The starting design is an 88-residue helical minibinder that lies against a bacterial group II intron maturase-specific domain-containing protein. All structures and outcomes here are computed, and none has been measured.

Target sequence: MTRRATIVKETEGVVKSLNSRLRGWADYFSLGPVSKAYRGIDAHTRHRLRQWSCGKHKIQGQGRKRFTDEYLYGELGLLRLEKLTADLPWARA

Starting design: SLSKEERLLFIAYVLAYQSLEFAKSLATSGGKKHRRMGRKMLKEIIEDLAKIDPELGKKLKEILDKNEFDSKKEAKKVFDEIFKVMDS

Co-folded model of the target and the binder:
Amino acid sequence: MTRRATIVKETEGVVKSLNSRLRGWADYFSLGPVSKAYRGIDAHTRHRLRQWSCGKHKIQGQGRKRFTDEYLYGELGLLRLEKLTADLPWARA
Amino acid sequence: SLSKEERLLFIAYVLAYQSLEFAKSLATSGGKKHRRMGRKMLKEIIEDLAKIDPELGKKLKEILDKNEFDSKKEAKKVFDEIFKVMDS
């Protein structure tokens, strides 16, 4: 197995692991003023991601086109915490 | 545009950042049980990051090992250091 193929496989594993953990944590800890906290986490994550992408990917020429909700949550498959709580009774209260 | 490998690595870092923010929120807004769970989450996130970025994983593990999250102030300080390293 090539080094590049190994890195891709490890990265796929990490993506699956983090996504699964985050989903489980959000489900378990969804008590209290959950929707506002999750919106804050999502917003801060988007901010850090844009900063990180700018710094790390400028060498690639293209950089970021835009980090829209459609790109992050649709294309990249990022878990959107605020959507997880939108249908919960206590999140609407 | 980004290559397939770059996109996948980017997604992994995105999830790591999101997971770190969740762990920080838990560890700094609750009591002792929440702090210990937040520390456990941080450990798991670092282990995953080490698989794709071993040098980053080593730096973050050293920060984690110096602190048992005995208070919210200590937990916040750890996460401030974690994010400083992540953002560098």

The binder's first helix runs along a largely helical, hydrophobic face of the target. Its second helix sits alongside, near target Arg21, Trp25 and Phe29, and its fourth reaches target Arg48.

Trial 1 makes the swaps E21H and I52S. Binder Glu21 touches target His44 and forms a salt bridge with Arg48, while binder Ile52 rests on target Thr11 and Val14. Per the model, binding moves downward from the start. No reliable pose emerges, but losing a charge pair and a hydrophobic contact could explain this.

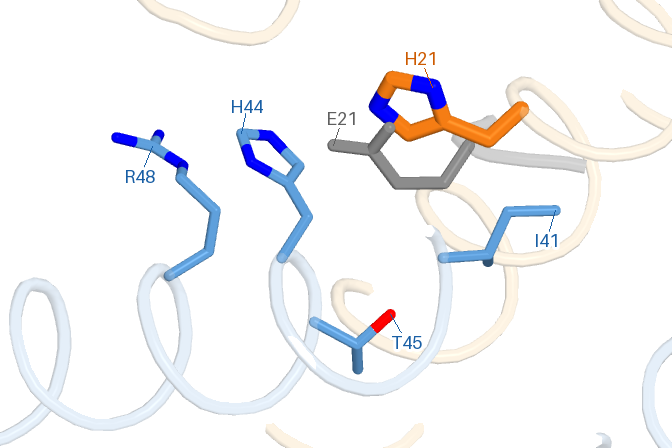
E21H near target His44 and Arg48, with the old side chain gray, the new one orange and target residues blue. Each close-up shows one of several predicted models, with close polar atoms joined by dashes; a bond that most other predictions lack is treated as absent in the text.

Trial 2 combines I11P and F22N. Binder Ile11 touches target Val15 and Leu76; binder Phe22 nestles among target Leu22, Trp25, Ala26, Phe29, Tyr38 and Leu81. Following these swaps, predicted binding is greatly reduced. The binder's placement is uncertain. Proline may disrupt the helix, and asparagine probably suits the hydrophobic pocket poorly.

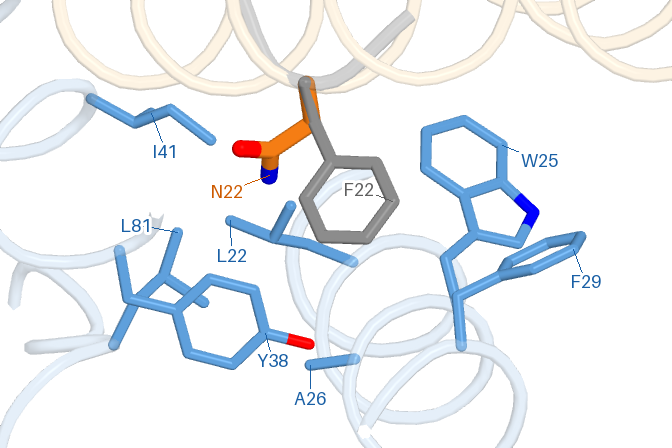
F22N laid onto the earlier pose, among target Trp25, Phe29 and Tyr38.

Trial 3 pairs L15A with D48L. Binder Leu15 touches target Val15, Leu18 and Asn19; binder Asp48 hydrogen-bonds to target Ser17 and pairs with Arg21. The variant roughly matches the running best in predicted binding and is set aside. Binder Ala15 keeps target Leu18, and binder Leu48 meets target Ser17, Leu18 and Arg21, so packing may offset the lost polar bonds.

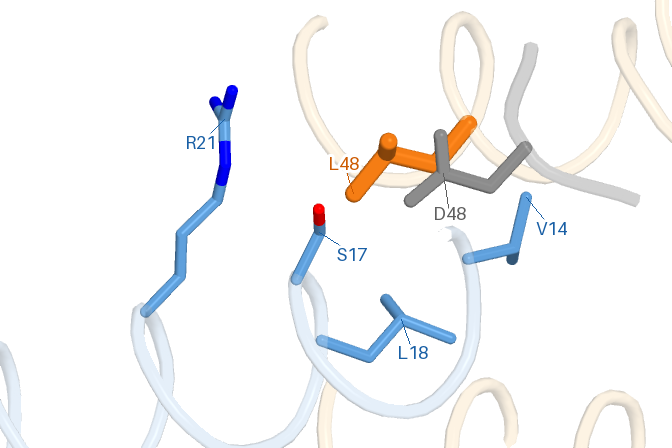
D48L beside target Ser17, Leu18 and Arg21.

Trial 4 makes A12W and F22E. Binder Ala12 grazes target Thr11, Val14, Val15 and Leu18, while binder Phe22 fills its pocket. With these tried, binding drops sharply, per the model. There is no dependable pose; crowding by tryptophan and burial of a charge are both plausible causes.

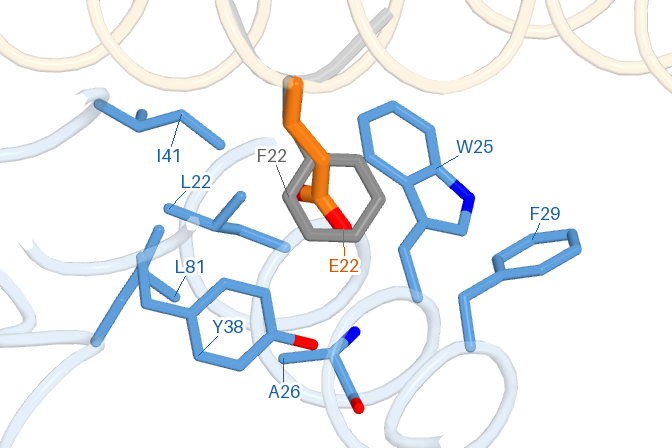
F22E laid onto the earlier pose, among target Trp25, Phe29 and Tyr38.

Trial 5 is S19A alone. Binder Ser19 only brushes target Leu18, Leu22 and Trp25. Introducing the swap greatly increases predicted affinity, making this the running best. Binder Ala19 settles against target Leu22, and binder Phe10 gains target Ile59. Alanine probably helps by favoring the helix and removing a poorly satisfied hydroxyl from nonpolar surroundings.

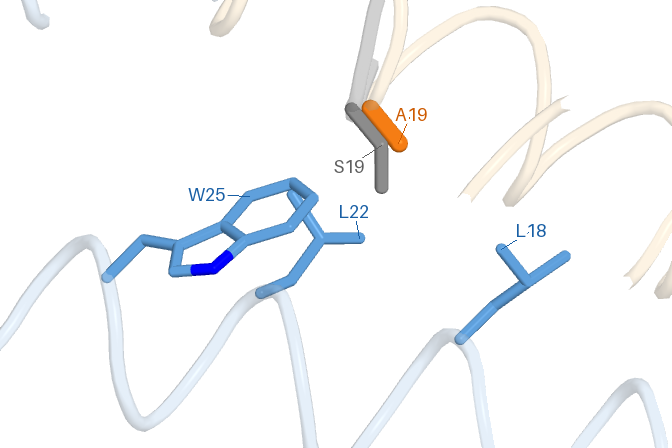
S19A facing target Leu18, Leu22 and Trp25.

Trial 6 makes L26V, where binder Leu26 leans on target Phe29 and Val34. Per the model, binding moves neither up nor down appreciably, and leucine stays. Valine keeps both contacts, suggesting that the shorter side chain suffices.

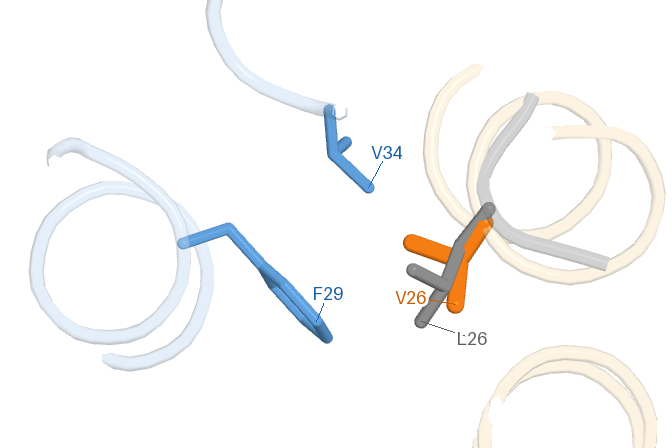
L26V beside target Phe29 and Val34.

Trial 7 combines F22Y and S88W. Binder Phe22 occupies its pocket, and binder Ser88 skims target Lys56. Following these swaps, predicted binding is much reduced. Binder Tyr22 hydrogen-bonds to the backbone of target Trp25 but loses Ala26, Ile41 and Leu81. Binder Trp88 reaches target Leu49, while binder Tyr13 and Tyr17 leave target Trp52. Either swap could be unsettling the fit.

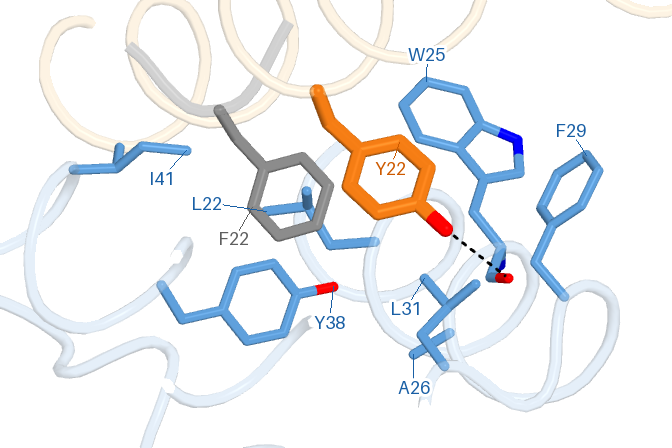
F22Y among target Trp25, Phe29, Leu31 and Tyr38.

Trial 8 makes Q18F and E21K. Binder Gln18 hydrogen-bonds to the backbone of target Leu79, and binder Glu21 pairs with target Arg48. The variant is predicted to underperform the running best by far. The pose shifts, with binder Phe18 against target Tyr38 and its neighbors and binder Lys21 lacking a steady partner. Losing both polar anchors may let the helix slide.

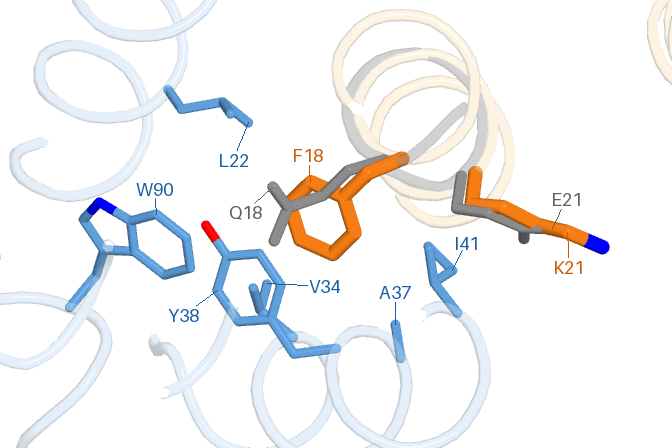
Q18F and E21K, with the old binder laid onto the new pose and target Leu22, Tyr38 and Ile41 drawn.

Trial 9 pairs V14M with M41W. Binder Val14 touches target Leu49 and Leu78; binder Met41 touches target Trp25 and Phe29. With these tried, binding drops steeply, per the model. Both replacements keep those partners, so their contacts explain little. Extra bulk may strain the fit, since binder Phe10 and Ser25 lose target Ile59 and Ile41, respectively.

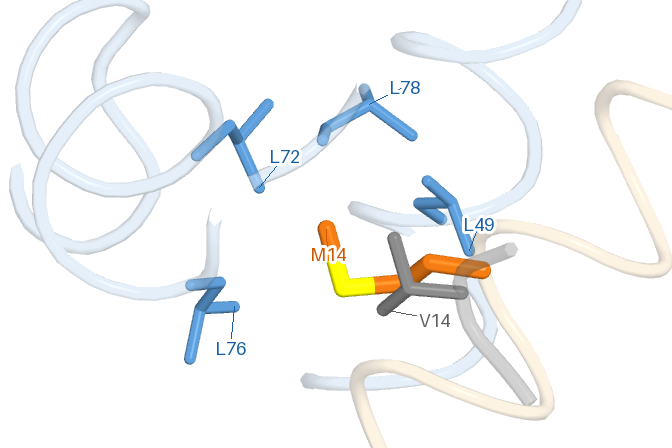
V14M near target Leu49 and Leu78.

Trial 10 makes A12W and S88D. Binder Ala12 lies close to target Thr11, Val14 and Val15, and binder Ser88 hardly reaches target Lys56. Introducing the pair greatly decreases predicted affinity. No trustworthy pose results. Both A12W variants fare poorly, suggesting too little room for tryptophan, though neither isolates it.

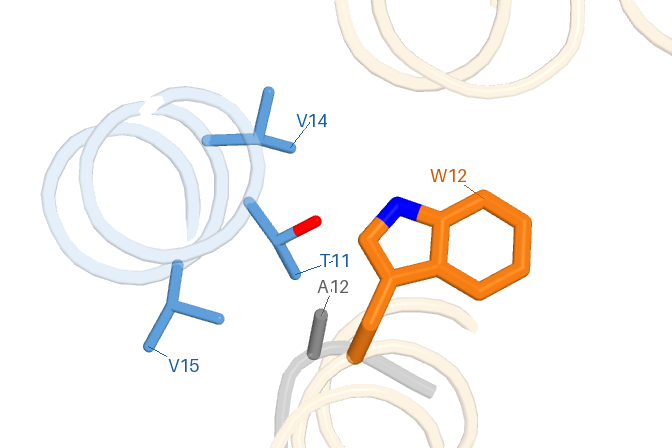
A12W facing target Thr11, Val14 and Val15.

Trial 11 combines F22N and D48N. Binder Phe22 sits in its pocket, and binder Asp48 engages target Ser17, Leu18 and Arg21. Per the model, binding moves far downward from the running best. The pose is unresolved, but the swaps presumably sacrifice hydrophobic burial and a salt bridge.

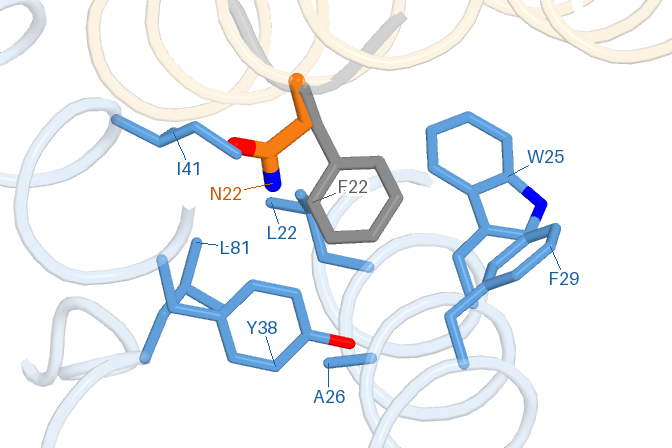
F22N laid onto the earlier pose, near target Leu22, Trp25 and Tyr38.

Trial 12 makes I11R and L26V. Binder Ile11 contacts target Val15 and Leu76; binder Leu26 contacts target Phe29 and Val34. Following these swaps, predicted binding is enhanced, and both join the running best. Binder Arg11 keeps target Val15 and hydrogen-bonds to the backbone of Leu76. Since L26V alone changes little, arginine likely supplies the gain, offering a nonpolar stem and a polar tip.

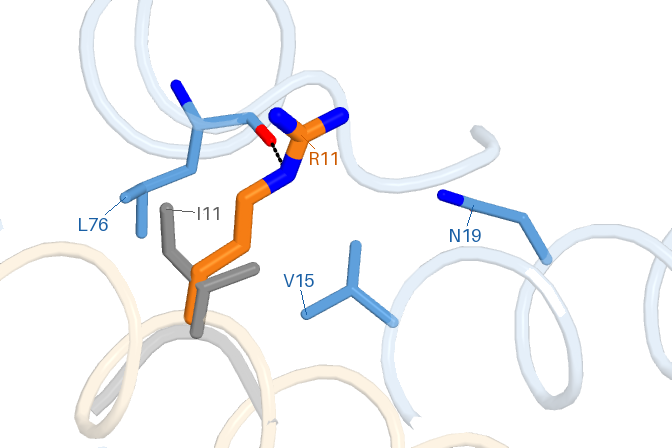
I11R near target Val15, Asn19 and Leu76.

Trial 13 pairs L15S with M86I. Binder Leu15 lies against target Val15, Leu18, Asn19 and Leu22; binder Met86 grazes target Trp52. The variant underperforms the running best in predicted binding. Binder Ser15 keeps target Leu18 and hydrogen-bonds to Asn19, while binder Ile86 has no lasting contact. The new bond may not repay the lost hydrophobic cover.

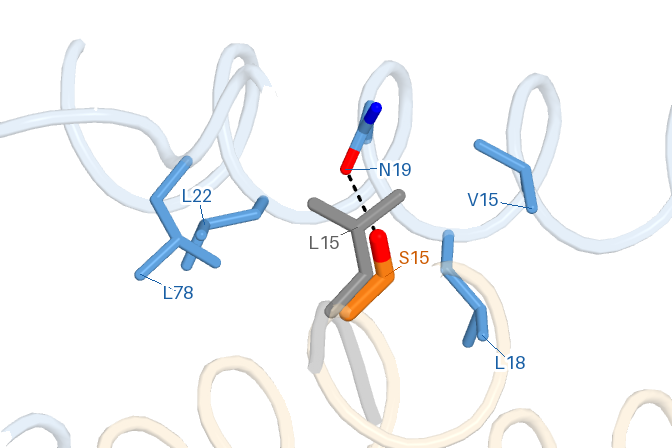
L15S among target Val15, Leu18, Asn19 and Leu22.

Trial 14 makes F10M and M86F. Binder Phe10 touches target Trp52, Ile59, Phe67, Tyr71 and Leu76; binder Met86 skims target Trp52. With these tried, binding holds about steady, per the model, and neither is kept. Binder Met10 retains only target Trp52 and Leu76, and binder Phe86 stays peripheral, so the ring at position 10 seems dispensable.

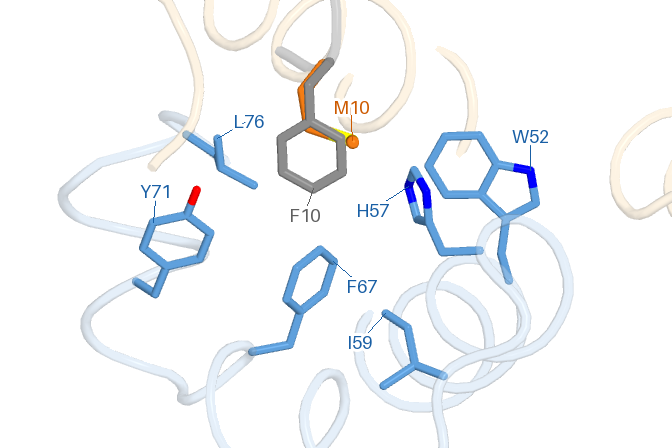
F10M among target Trp52, Phe67, Tyr71 and Leu76.

Trial 15 combines Q18I and M37G. Binder Gln18 touches target Leu22, Thr45 and Leu78 and bonds to the Leu79 backbone; binder Met37 covers target Tyr28 and Phe29. Introducing the pair sharply decreases predicted affinity. Binder Ile18 meets target Leu22 and Leu81 without that hydrogen bond, and binder Gly37 holds no stable contact. Either loss could matter, as could glycine loosening the helix.

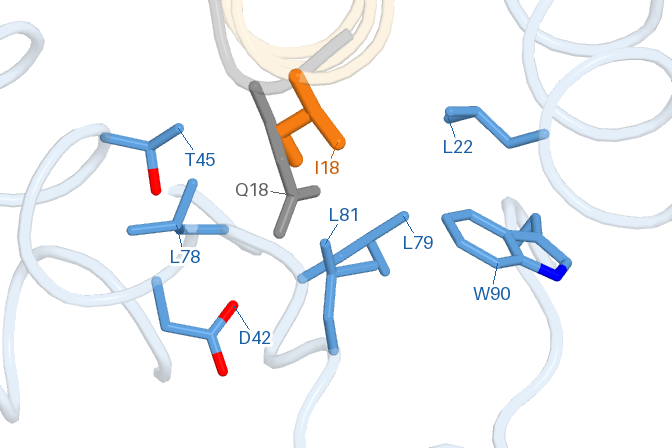
Q18I near target Leu22, Thr45, Leu79 and Leu81.

Trial 16 makes F10E and V14A. Binder Phe10 sits among target Trp52, Phe67 and Tyr71; binder Val14 touches target Leu49, Leu76 and Leu78. Per the model, binding moves upward, and both swaps enter the running best. Binder Glu10 keeps most of the packing, forms a salt bridge with target Arg66 and hydrogen-bonds to Tyr71. Binder Ala14 retains target Leu49 and Leu76, while binder Arg11 loses its hydrogen bond. The new polar bonds, reduced bulk or both may account for the gain.

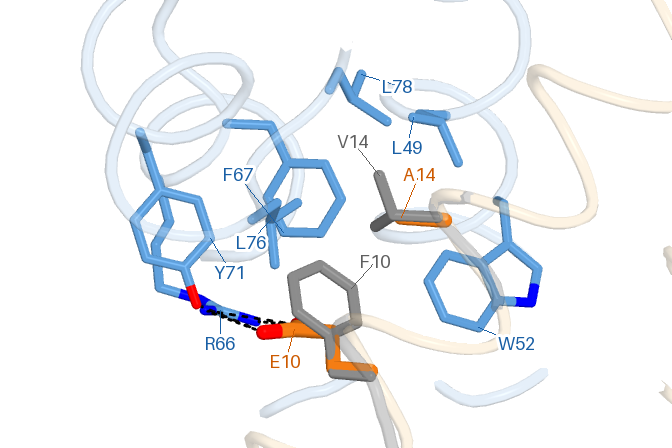
F10E and V14A near target Leu49, Arg66, Tyr71 and Leu76.

Trial 17 pairs A19N with F22L. Binder Ala19 touches target Leu22 and Trp25, beside the pocket holding binder Phe22. Following these swaps, predicted binding is essentially unaltered, and the running best stands. Binder Asn19 hydrogen-bonds to the backbones of target Leu18 and Leu22, while binder Leu22 keeps target Trp25, Ala26 and Tyr38. Those bonds may compensate for a less fully occupied pocket.

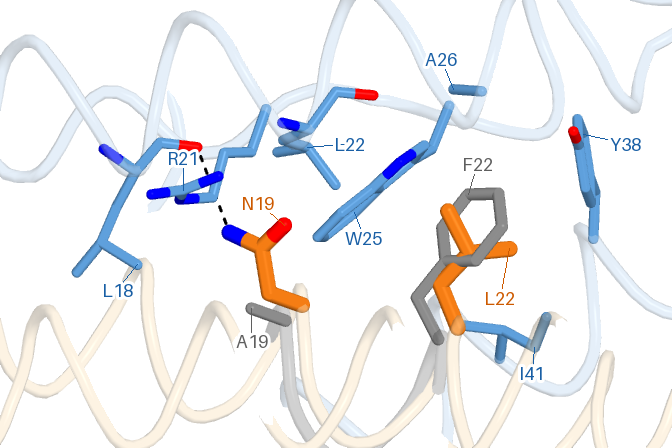
F22L and A19N near target Leu18, Leu22, Trp25 and Tyr38.

The best design overall comes from trial 16 and carries F10E, I11R, V14A, S19A and L26V. Its predicted binding is far better than the start's.

Final design: SLSKEERLLERAYALAYQALEFAKSVATSGGKKHRRMGRKMLKEIIEDLAKIDPELGKKLKEILDKNEFDSKKEAKKVFDEIFKVMDS

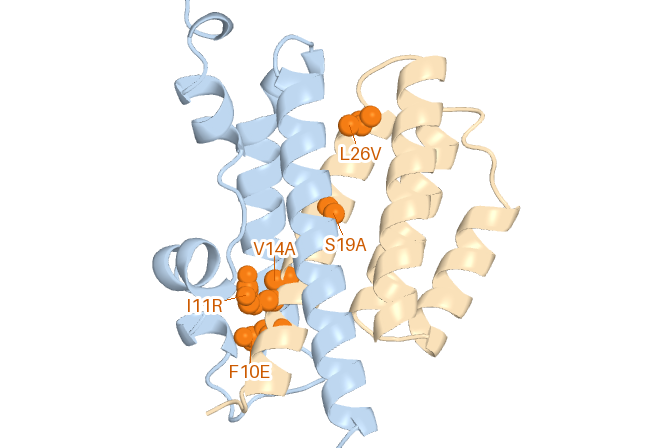
The final complex, with the target pale blue, the binder pale orange and side chains that differ from the start as orange spheres.

Against this target, the predictions favor an interface carried by the binder's first helix. Binder position 22 suits a hydrophobic side chain: phenylalanine, or leucine when accompanied by Asn19. Alanine at 19 gives the clearest single gain, alanine or valine fits at 14, and leucine or valine serves at 26. The favored polar residues lie near partners: binder Glu10 by target Arg66 and Tyr71, binder Arg11 by target Leu76, binder Gln18 by the target Leu79 backbone, and binder Glu21 by target Arg48.

The cautions are less certain, because they come from paired swaps. The predictions favor keeping asparagine, glutamate and tyrosine out of binder position 22, proline out of the first helix, and serine out of position 15. They also favor avoiding extra bulk at 12, 14 and 41, and preserving binder Gln18, Glu21, Met37 and Ile52.